The surface this minibinder covers belongs to a TPM domain-containing protein from Actinomycetota. It runs along a helix with both charged and nonpolar side chains, across a strand, and on to further helices and loops.

Target sequence: MAGELKPLRARQERQVGRAVHEAEESTGLQICVYLGPGGEDPRRHAEQLFVTRGLHERPAVLVLVAPDARQVEIVTAADARQRVTDADAQGVVTLMTQRFAAGDLIGGLLAGIAKIADAAGPGQGSGEELPDLLQG

Starting binder, 67 residues: RKNSPAKILDIYLITLEDGSEYVAYFIEKAGELKVVARKVTGHSGMELYTLKEFKKEFPNIKKIEKQ

The two are predicted to dock like this:
């Protein structure tokens, strides 16, 4: 039987969830990771997920990951594209697929999320002022 | 909730008179019809349109193909 995509174990789900949460807090983007089969048209599948989850309403990035097929698709809202460019997205895809080819699923997921956050930089539109050390 | 889910009604490949092609997702959200579209080439991001905006931004459609 060819390899079937299996769900992450609970511990791994929590690791990815924390990484997504941290990336969202730092960047102000909404970040959604879908781990599952890409299907015959992974890009179309990712776009359908993006739309049905309403991600087009705000600065958002969706990452569809089908690791057995070494498929990664990144869909951005137009305003998020200004921060996570096509070139940035391609770098993330390359990083993740290389890690998957080396058998490192969770490492690929975590590294990919971190690289998206690094590309986007500190959050615009978070509305949050970080506690400043102001001495006056 | 940060986002409201939407229901995809139809997906079209739209060709404009100048030959440019777009994928358009016609969606329904809270009783409103909207369109989310991207250019097939050029890797632009997914953009949300009201129906009025869609008609303005996509005049003179040459061909519409249901996907």
């Amino acid at each position: 039987m060819a390899g079937e995509l299996k769900p992450l174990r609970a511990r791994q789900e929590r690791q990815v969830g924390r990484a997504v949460h941290e990336a969202e807090e730092s960047t102000g983007l909404q970040i959604c990771v879908y781990l599952g089969p890409g299907g015959e048209d992974p890009r179309r599948h990712a776009e359908q997920l993006f739309v049905t989850r309403g991600l087009h309403e705000r600065p958002a990035v969706l990452v569809l990951v089908a690791p057995d097929a070494r498929q990664v698709e990144i869909v951005t809202a137009a305003d998020a594209r200004q921060r996570v460019t096509d070139a940035d997205a391609q770098g993330v895809v390359t990083l993740m697929t290389q890690r998957f080819a080396a058998g490192d699923l969770i490492g690929g997921l975590l590294a990919g999320i971190a690289k998206i956050a690094d590309a986007a930089g500190p959050g615009q539109g978070s509305g949050e002022e970080l506690p400043d050390l102001l001495q006056g | 909730r940060k986002n409201s889910p939407a229901k995809i009604l139809d997906i079209y490949l739209i060709t404009l008179e100048d030959g440019s092609e777009y994928v358009a997702y016609f969606i329904e959200k809270a009783g409103e019809l909207k369109v989310v579209a991207r250019k097939v080439t050029g890797h632009s991001g997914m953009e949300l349109y009201t129906l009025k905006e869609f008609k303005k931004e996509f005049p003179n459609i040459k061909k519409i193909e249901k996907q």

At the start, the binder's strands lie against the target's helical stretch from Arg43 to Glu57, while a binder loop reaches toward the target's Thr76 and Asp86. Every structure and every shift in binding described here is computed, and none is measured. Each design is made from the running best and compared with it.

## Design 1: A37V

What happens when A37V enlarges a side chain on the binder's third strand? The change is predicted to be harmless, with no real gain either. Neither alanine nor valine makes steady contact with the target, which probably explains the indifference. The starting design remains the running best.

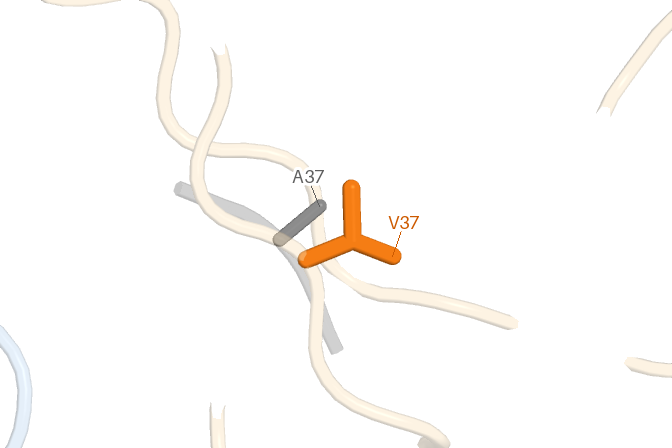
A37V, with the old side chain gray and the new one orange; target residues, blue in close-ups, are too distant to be drawn here. Throughout, dashed lines are the polar contacts of just the one model drawn; the text goes by what most predictions agree on, which may be fewer bonds.

## Design 2: N3E/Y25N

How does the binder fare with N3E/Y25N, in its opening loop and second strand? The pair is predicted to be very harmful. Binder Asn3 had hydrogen-bonded to target Gln30 and Arg58, and binder Tyr25 to target Arg44 and Glu47. The new design cannot be placed reliably on the target, and this result alone cannot divide the blame.

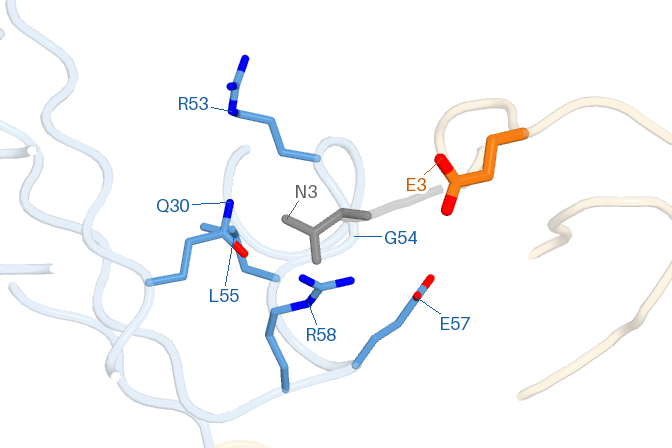
N3E laid onto the earlier pose, near target Gln30, Gly54 and Arg58.

## Design 3: H43F

What does H43F do in the binder loop facing target Asp86? It is predicted to be helpful, and becomes the running best. Histidine rested against Asp86 alone, whereas phenylalanine also covers target Ala89, Gln90 and Val93, and its backbone hydrogen-bonds to target Arg43 and Asp86. A nonpolar ring seems to suit this partly hydrophobic helix face better than a polar one.

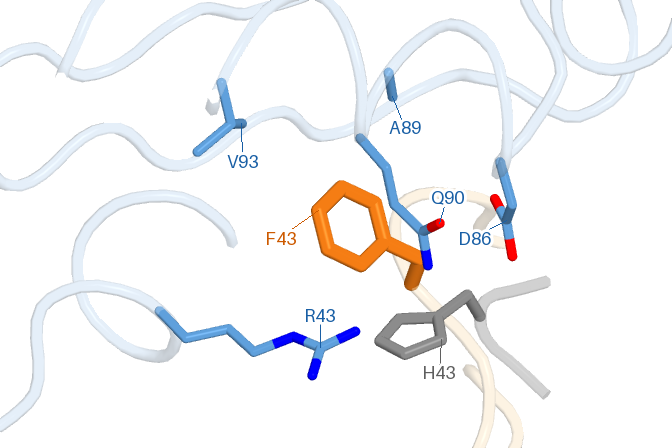
H43F, with the old binder laid onto the new pose, beside target Asp86, Ala89, Gln90 and Val93.

## Design 4: I11E

How does I11E, an acid on the binder's first strand, work out? The prediction is that it is severely harmful. Glutamate keeps isoleucine's contact with target Arg44, adds a salt bridge to it and hydrogen-bonds to target Gln48. Binder Tyr25, however, loses its hold on Arg44, so the new charge pair may come at the cost of a more valuable interaction.

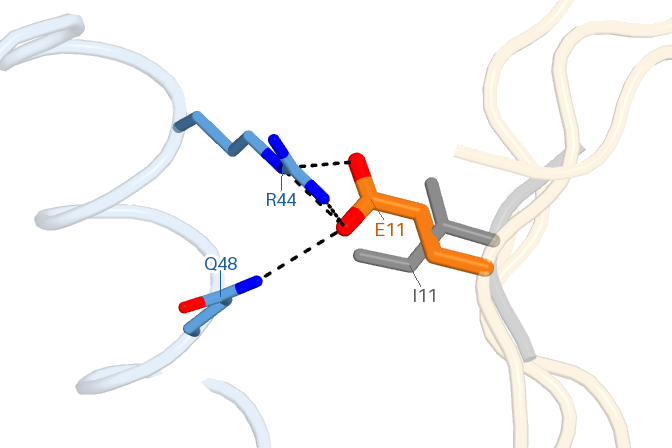
I11E beside target Arg44 and Gln48.

## Design 5: P5L/G45M

What follows from two loop changes, P5L/G45M? Together they are predicted to be helpful, and both are carried forward. Binder Leu5, like the proline, only grazes the target. Binder Met45 keeps glycine's backbone hydrogen bond to target Thr76, adds one to Asp86 and leans on Ala78. That is a plausible source of the gain, though neither change is tested alone.

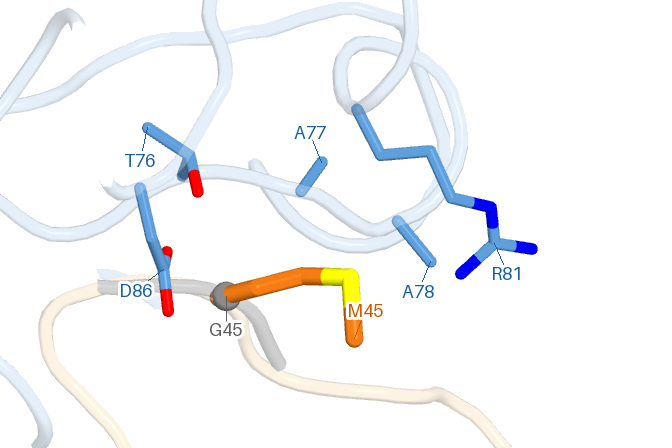
G45M among target Thr76, Ala78, Arg81 and Asp86.

## Design 6: Y25N

What does Y25N do by itself? It is predicted to be very harmful, leaving no dependable bound arrangement. The binder's tyrosine both lay against and hydrogen-bonded to target Arg44 and Glu47. Asparagine is also polar, but is probably too short to do either job.

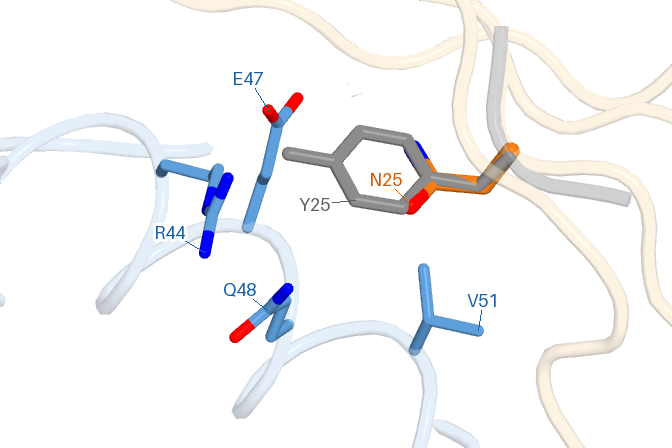
Y25N with target Arg44, Glu47, Gln48 and Val51.

## Design 7: Y25R

And a long, charged side chain at the same place, Y25R? This is predicted to be highly harmful, and the binder again finds no convincing position. Arginine could in principle pair with target Glu47, but it lacks the ring and would bring positive charge close to target Arg44.

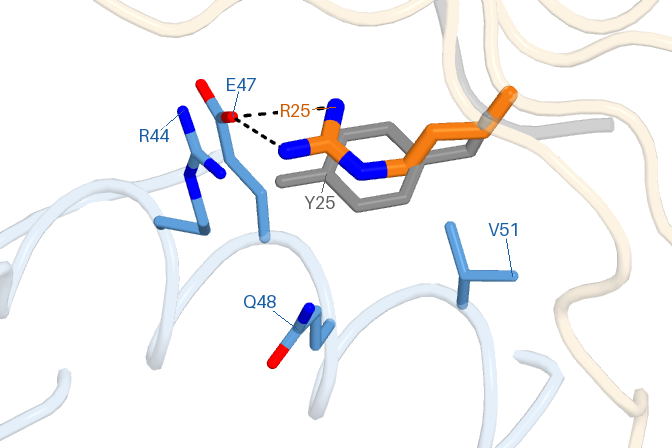
Y25R facing target Arg44, Glu47, Gln48 and Val51.

## Design 8: I11P/K29H

What comes of I11P/K29H, on the binder's first two strands? The combination is predicted to be very harmful, with no trustworthy pose. Binder Ile11 had touched target Arg44, and binder Lys29 had formed a salt bridge with target Glu57. Proline often disrupts strands, making it a suspect, but the two effects are not separated.

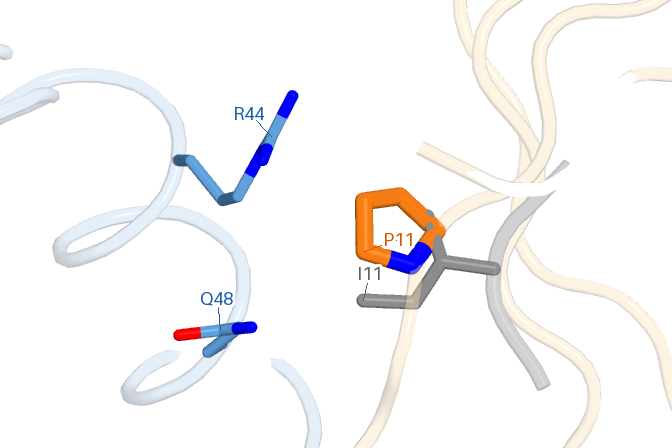
I11P near target Arg44 and Gln48.

## Design 9: Y25F

What if Y25F removes only the tyrosine's hydroxyl? Even this is predicted to be strongly harmful. The ring still lies against target Arg44 and Glu47 and also meets Gln48 and Val51, but the hydrogen bonds are gone. Taken with asparagine and arginine, this suggests that the site needs the ring and its hydroxyl together.

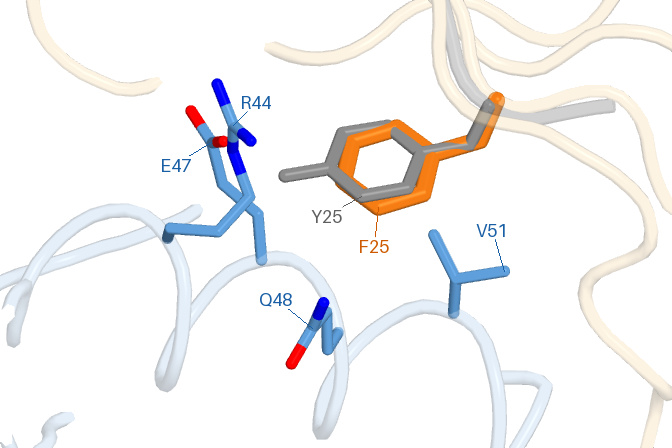
Y25F against target Arg44, Glu47, Gln48 and Val51.

## Design 10: A6L/K29S

How does the binder respond to A6L/K29S? The pair is predicted to be helpful and joins the running best. In the opening loop, binder Leu6 keeps alanine's backbone hydrogen bond and contact with target Thr52. Binder Ser29 replaces the salt bridge to target Glu57 with a hydrogen bond, and binder Tyr25 gains contact with target Val51. These modest shifts do not clearly explain the gain.

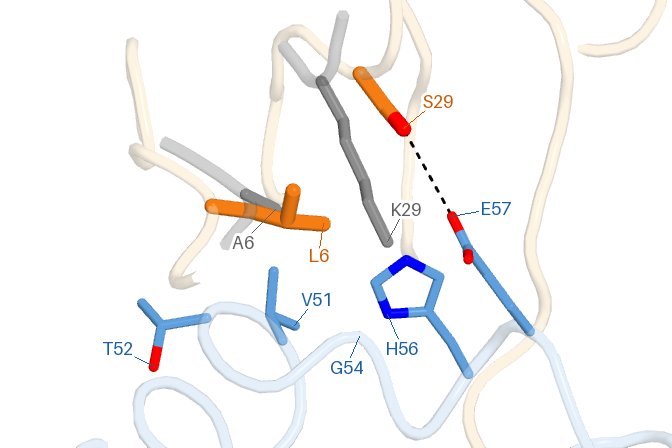
A6L/K29S around target Val51, Thr52 and Glu57.

## Design 11: F43H/L48I

What is the effect of F43H/L48I, which restores the loop histidine and alters the fourth strand? It is predicted to be severely harmful, and no reliable complex emerges. Binder Phe43 had covered the target helix around Ala89 and Val93, while binder Leu48 met target His56. Design 3 points to the lost phenylalanine, though isoleucine may contribute.

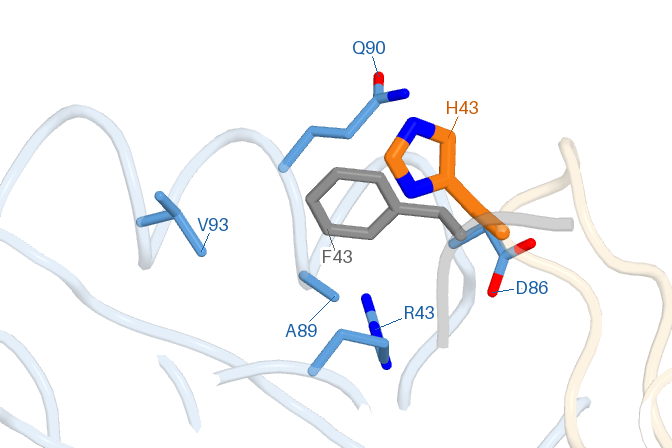
F43H laid onto the earlier pose, by target Asp86, Ala89, Gln90 and Val93.

## Design 12: L48A

What happens when L48A trims that fourth-strand side chain? The trim is predicted to be helpful and is kept. Alanine still touches target His56, and the backbone of binder Gly42 gains a hydrogen bond to target Arg43. Less bulk may let the neighbouring loop settle more comfortably.

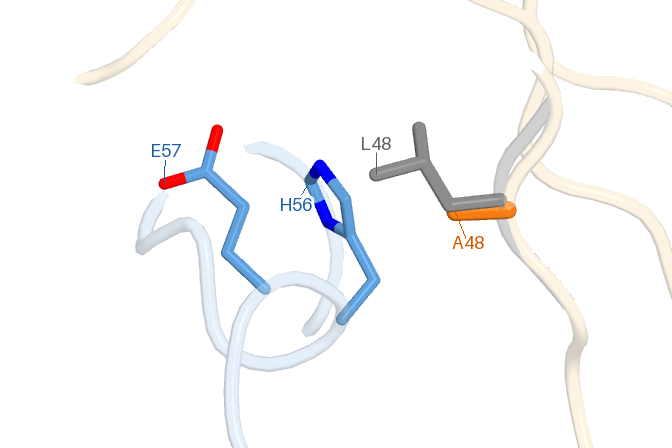
L48A next to target His56 and Glu57.

## Design 13: R1N/E47Q

How does removing two binder charges with R1N/E47Q turn out? It is predicted to be very harmful. Binder position 1 has no lasting target contact either way. Binder Glu47 had touched target Ala78 and formed a salt bridge with Arg81, whereas glutamine merely brushes Ala78. Backbone pairing with target Thr76 also slips from binder Ser44 to Phe43. Losing the acid is the likelier cause, although it is not isolated.

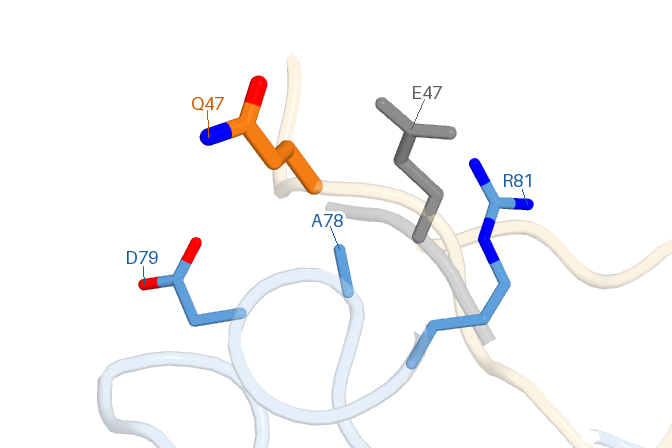
E47Q near target Ala78, Asp79 and Arg81.

## Design 14: S44T

What does one extra methyl group, S44T, do in the binder's loop? It is predicted to be harmful. Threonine retains serine's hydrogen bonds to target Thr76 and Asp86, but binder Gly42 loses its bond to target Arg43, and binder Phe43 loses its bond to target Asp86 and its contact with Val93. The branch may nudge the loop out of place.

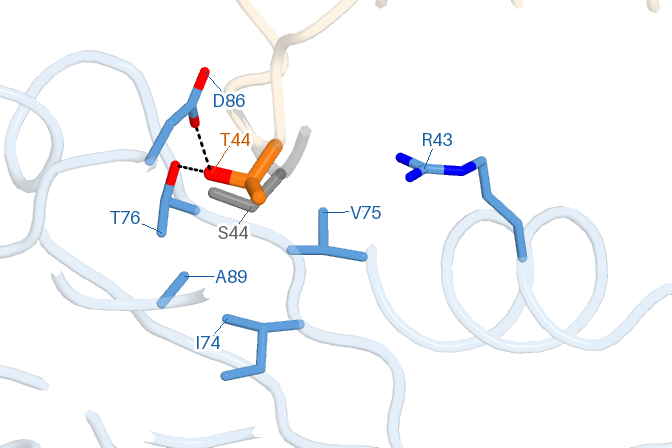
S44T among target Arg43, Ile74, Thr76 and Asp86.

## Design 15: L6A/M45R

Where does L6A/M45R lead? This pair is predicted to be helpful, giving a new running best. Binder Ala6 keeps the backbone bond to target Thr52, and nearby binder Asn3 gains hydrogen bonds to target Gln30 and Gly54. Binder Arg45 trades methionine's contacts for lying along target Arg81 and bonding to its backbone. Either change, or both, could be responsible.

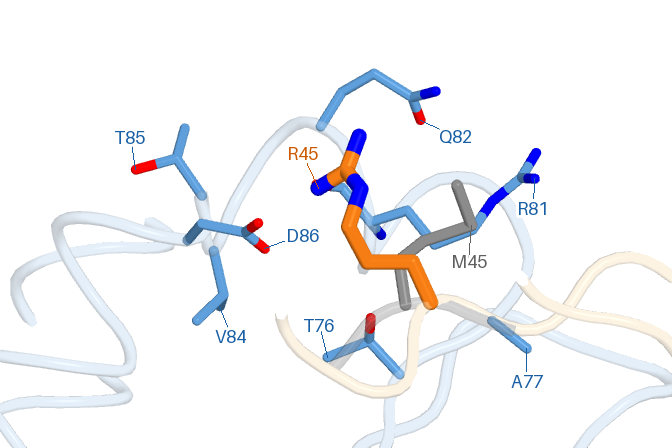
M45R with target Thr76, Arg81, Gln82 and Asp86.

## Design 16: R45W

What about a large aromatic in that loop, R45W? The swap is predicted to be highly harmful. Tryptophan touches target Thr76, Ala78 and Arg81 but gives up the hydrogen bond to the Arg81 backbone. Binder Arg38 and Gly42 lose contacts with target Arg43, as does binder Phe43 with target Ala89. A rigid ring may fit less easily than flexible methionine or arginine.

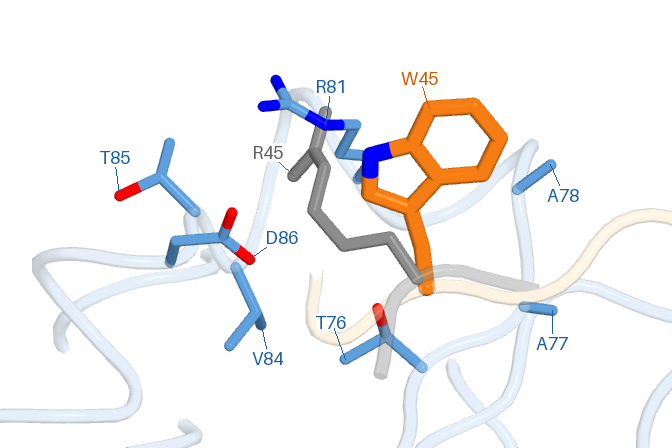
R45W beside target Thr76, Ala78 and Arg81.

## Design 17: I8K

How does a positive charge on the first strand, I8K, fare? It is predicted to be very harmful. Binder Ile8 nestled against target Gln48, Val51 and Thr52, while lysine holds no stable contact, and binder Asn3 loses its bonds to target Gln30 and Gly54. This patch appears to prefer a compact hydrophobic side chain.

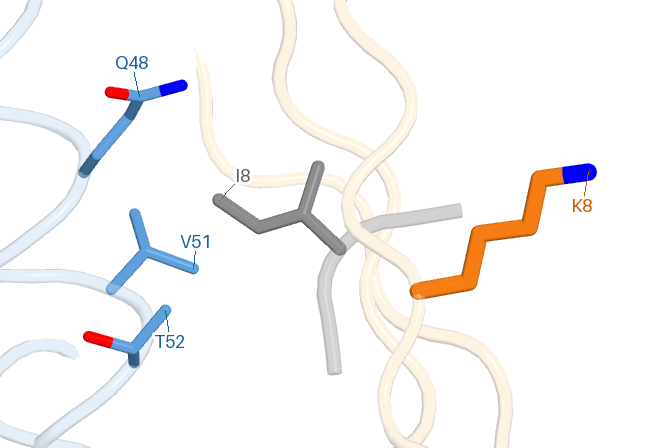
I8K by target Gln48, Val51 and Thr52.

## Design 18: V36H/V40D

What results when V36H/V40D makes two binder valines polar? The pair is predicted to be strongly harmful. On the third strand, His36 still meets target Val51 and His56. In the loop, Asp40 loses valine's faint touch on target Arg43 and forms no salt bridge. Binder Asn3 also lets go of target Gln30 and Gly54. The contacts do not reveal which change matters more.

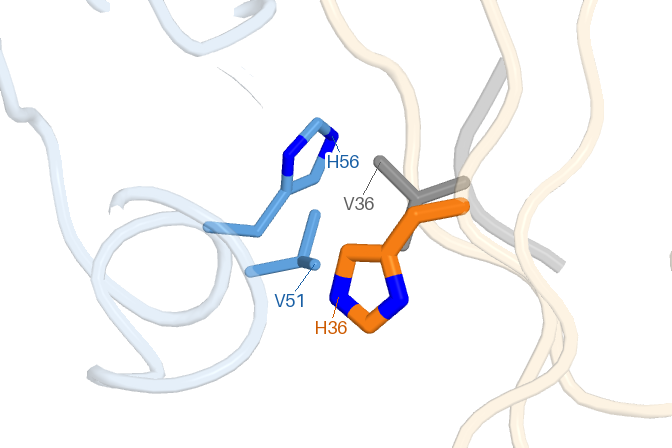
V36H against target Val51 and His56.

## Design 19: S44I

What does a nonpolar side chain, S44I, bring to the loop? It is predicted to be very harmful. In the running best, binder Ser44 now hydrogen-bonds to target Arg43 and Glu47. Isoleucine touches both without those bonds, though backbone pairing with target Thr76 survives. Together with threonine's milder setback, this suggests that small size and a hydroxyl both count.

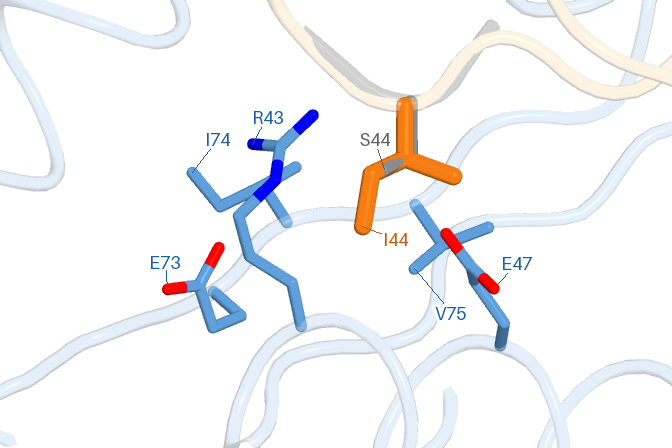
S44I among target Arg43, Glu47 and Val75.

## The overall best

Design 15 is the overall best. It carries P5L/K29S/H43F/G45R/L48A, has a confidently modelled interface and is predicted to bind far better than the start.

Final sequence: RKNSLAKILDIYLITLEDGSEYVAYFIESAGELKVVARKVTGFSRMEAYTLKEFKKEFPNIKKIEKQ

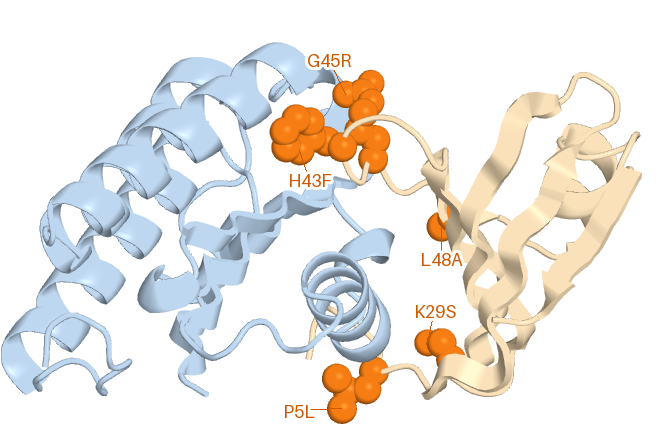
The whole final complex, with the target pale blue, the binder pale orange and side chains that differ from the start as orange spheres.

## What this target wants

Along the target helix bearing Arg44, Glu47 and Val51, the predictions favor a tyrosine at binder position 25, supplying both a ring and hydrogen bonds. Beside it they favor hydrophobic Ile8 and Ile11 over the charged replacements tried. Binder Val36 and Arg38 also cover this region, the latter pairing with target Glu47, while binder Asn3 bonds to target Gln30 and Gly54, though none of these three is tested alone.

Across the target's strand and the helix beyond, the predictions favor a nonpolar ring at binder position 43, a small serine at 44 and little bulk at 48. With less certainty, since the changes came in pairs, they favor a flexible side chain such as arginine at binder position 45 and an acid at 47, both facing target Arg81.

The predictions argue against replacing binder Tyr25, branching at position 44 and tryptophan at 45. They also warn against judging a change by its new contacts alone: on this surface, an added salt bridge or broader packing can come with the loss of existing hydrogen bonds and much weaker predicted binding.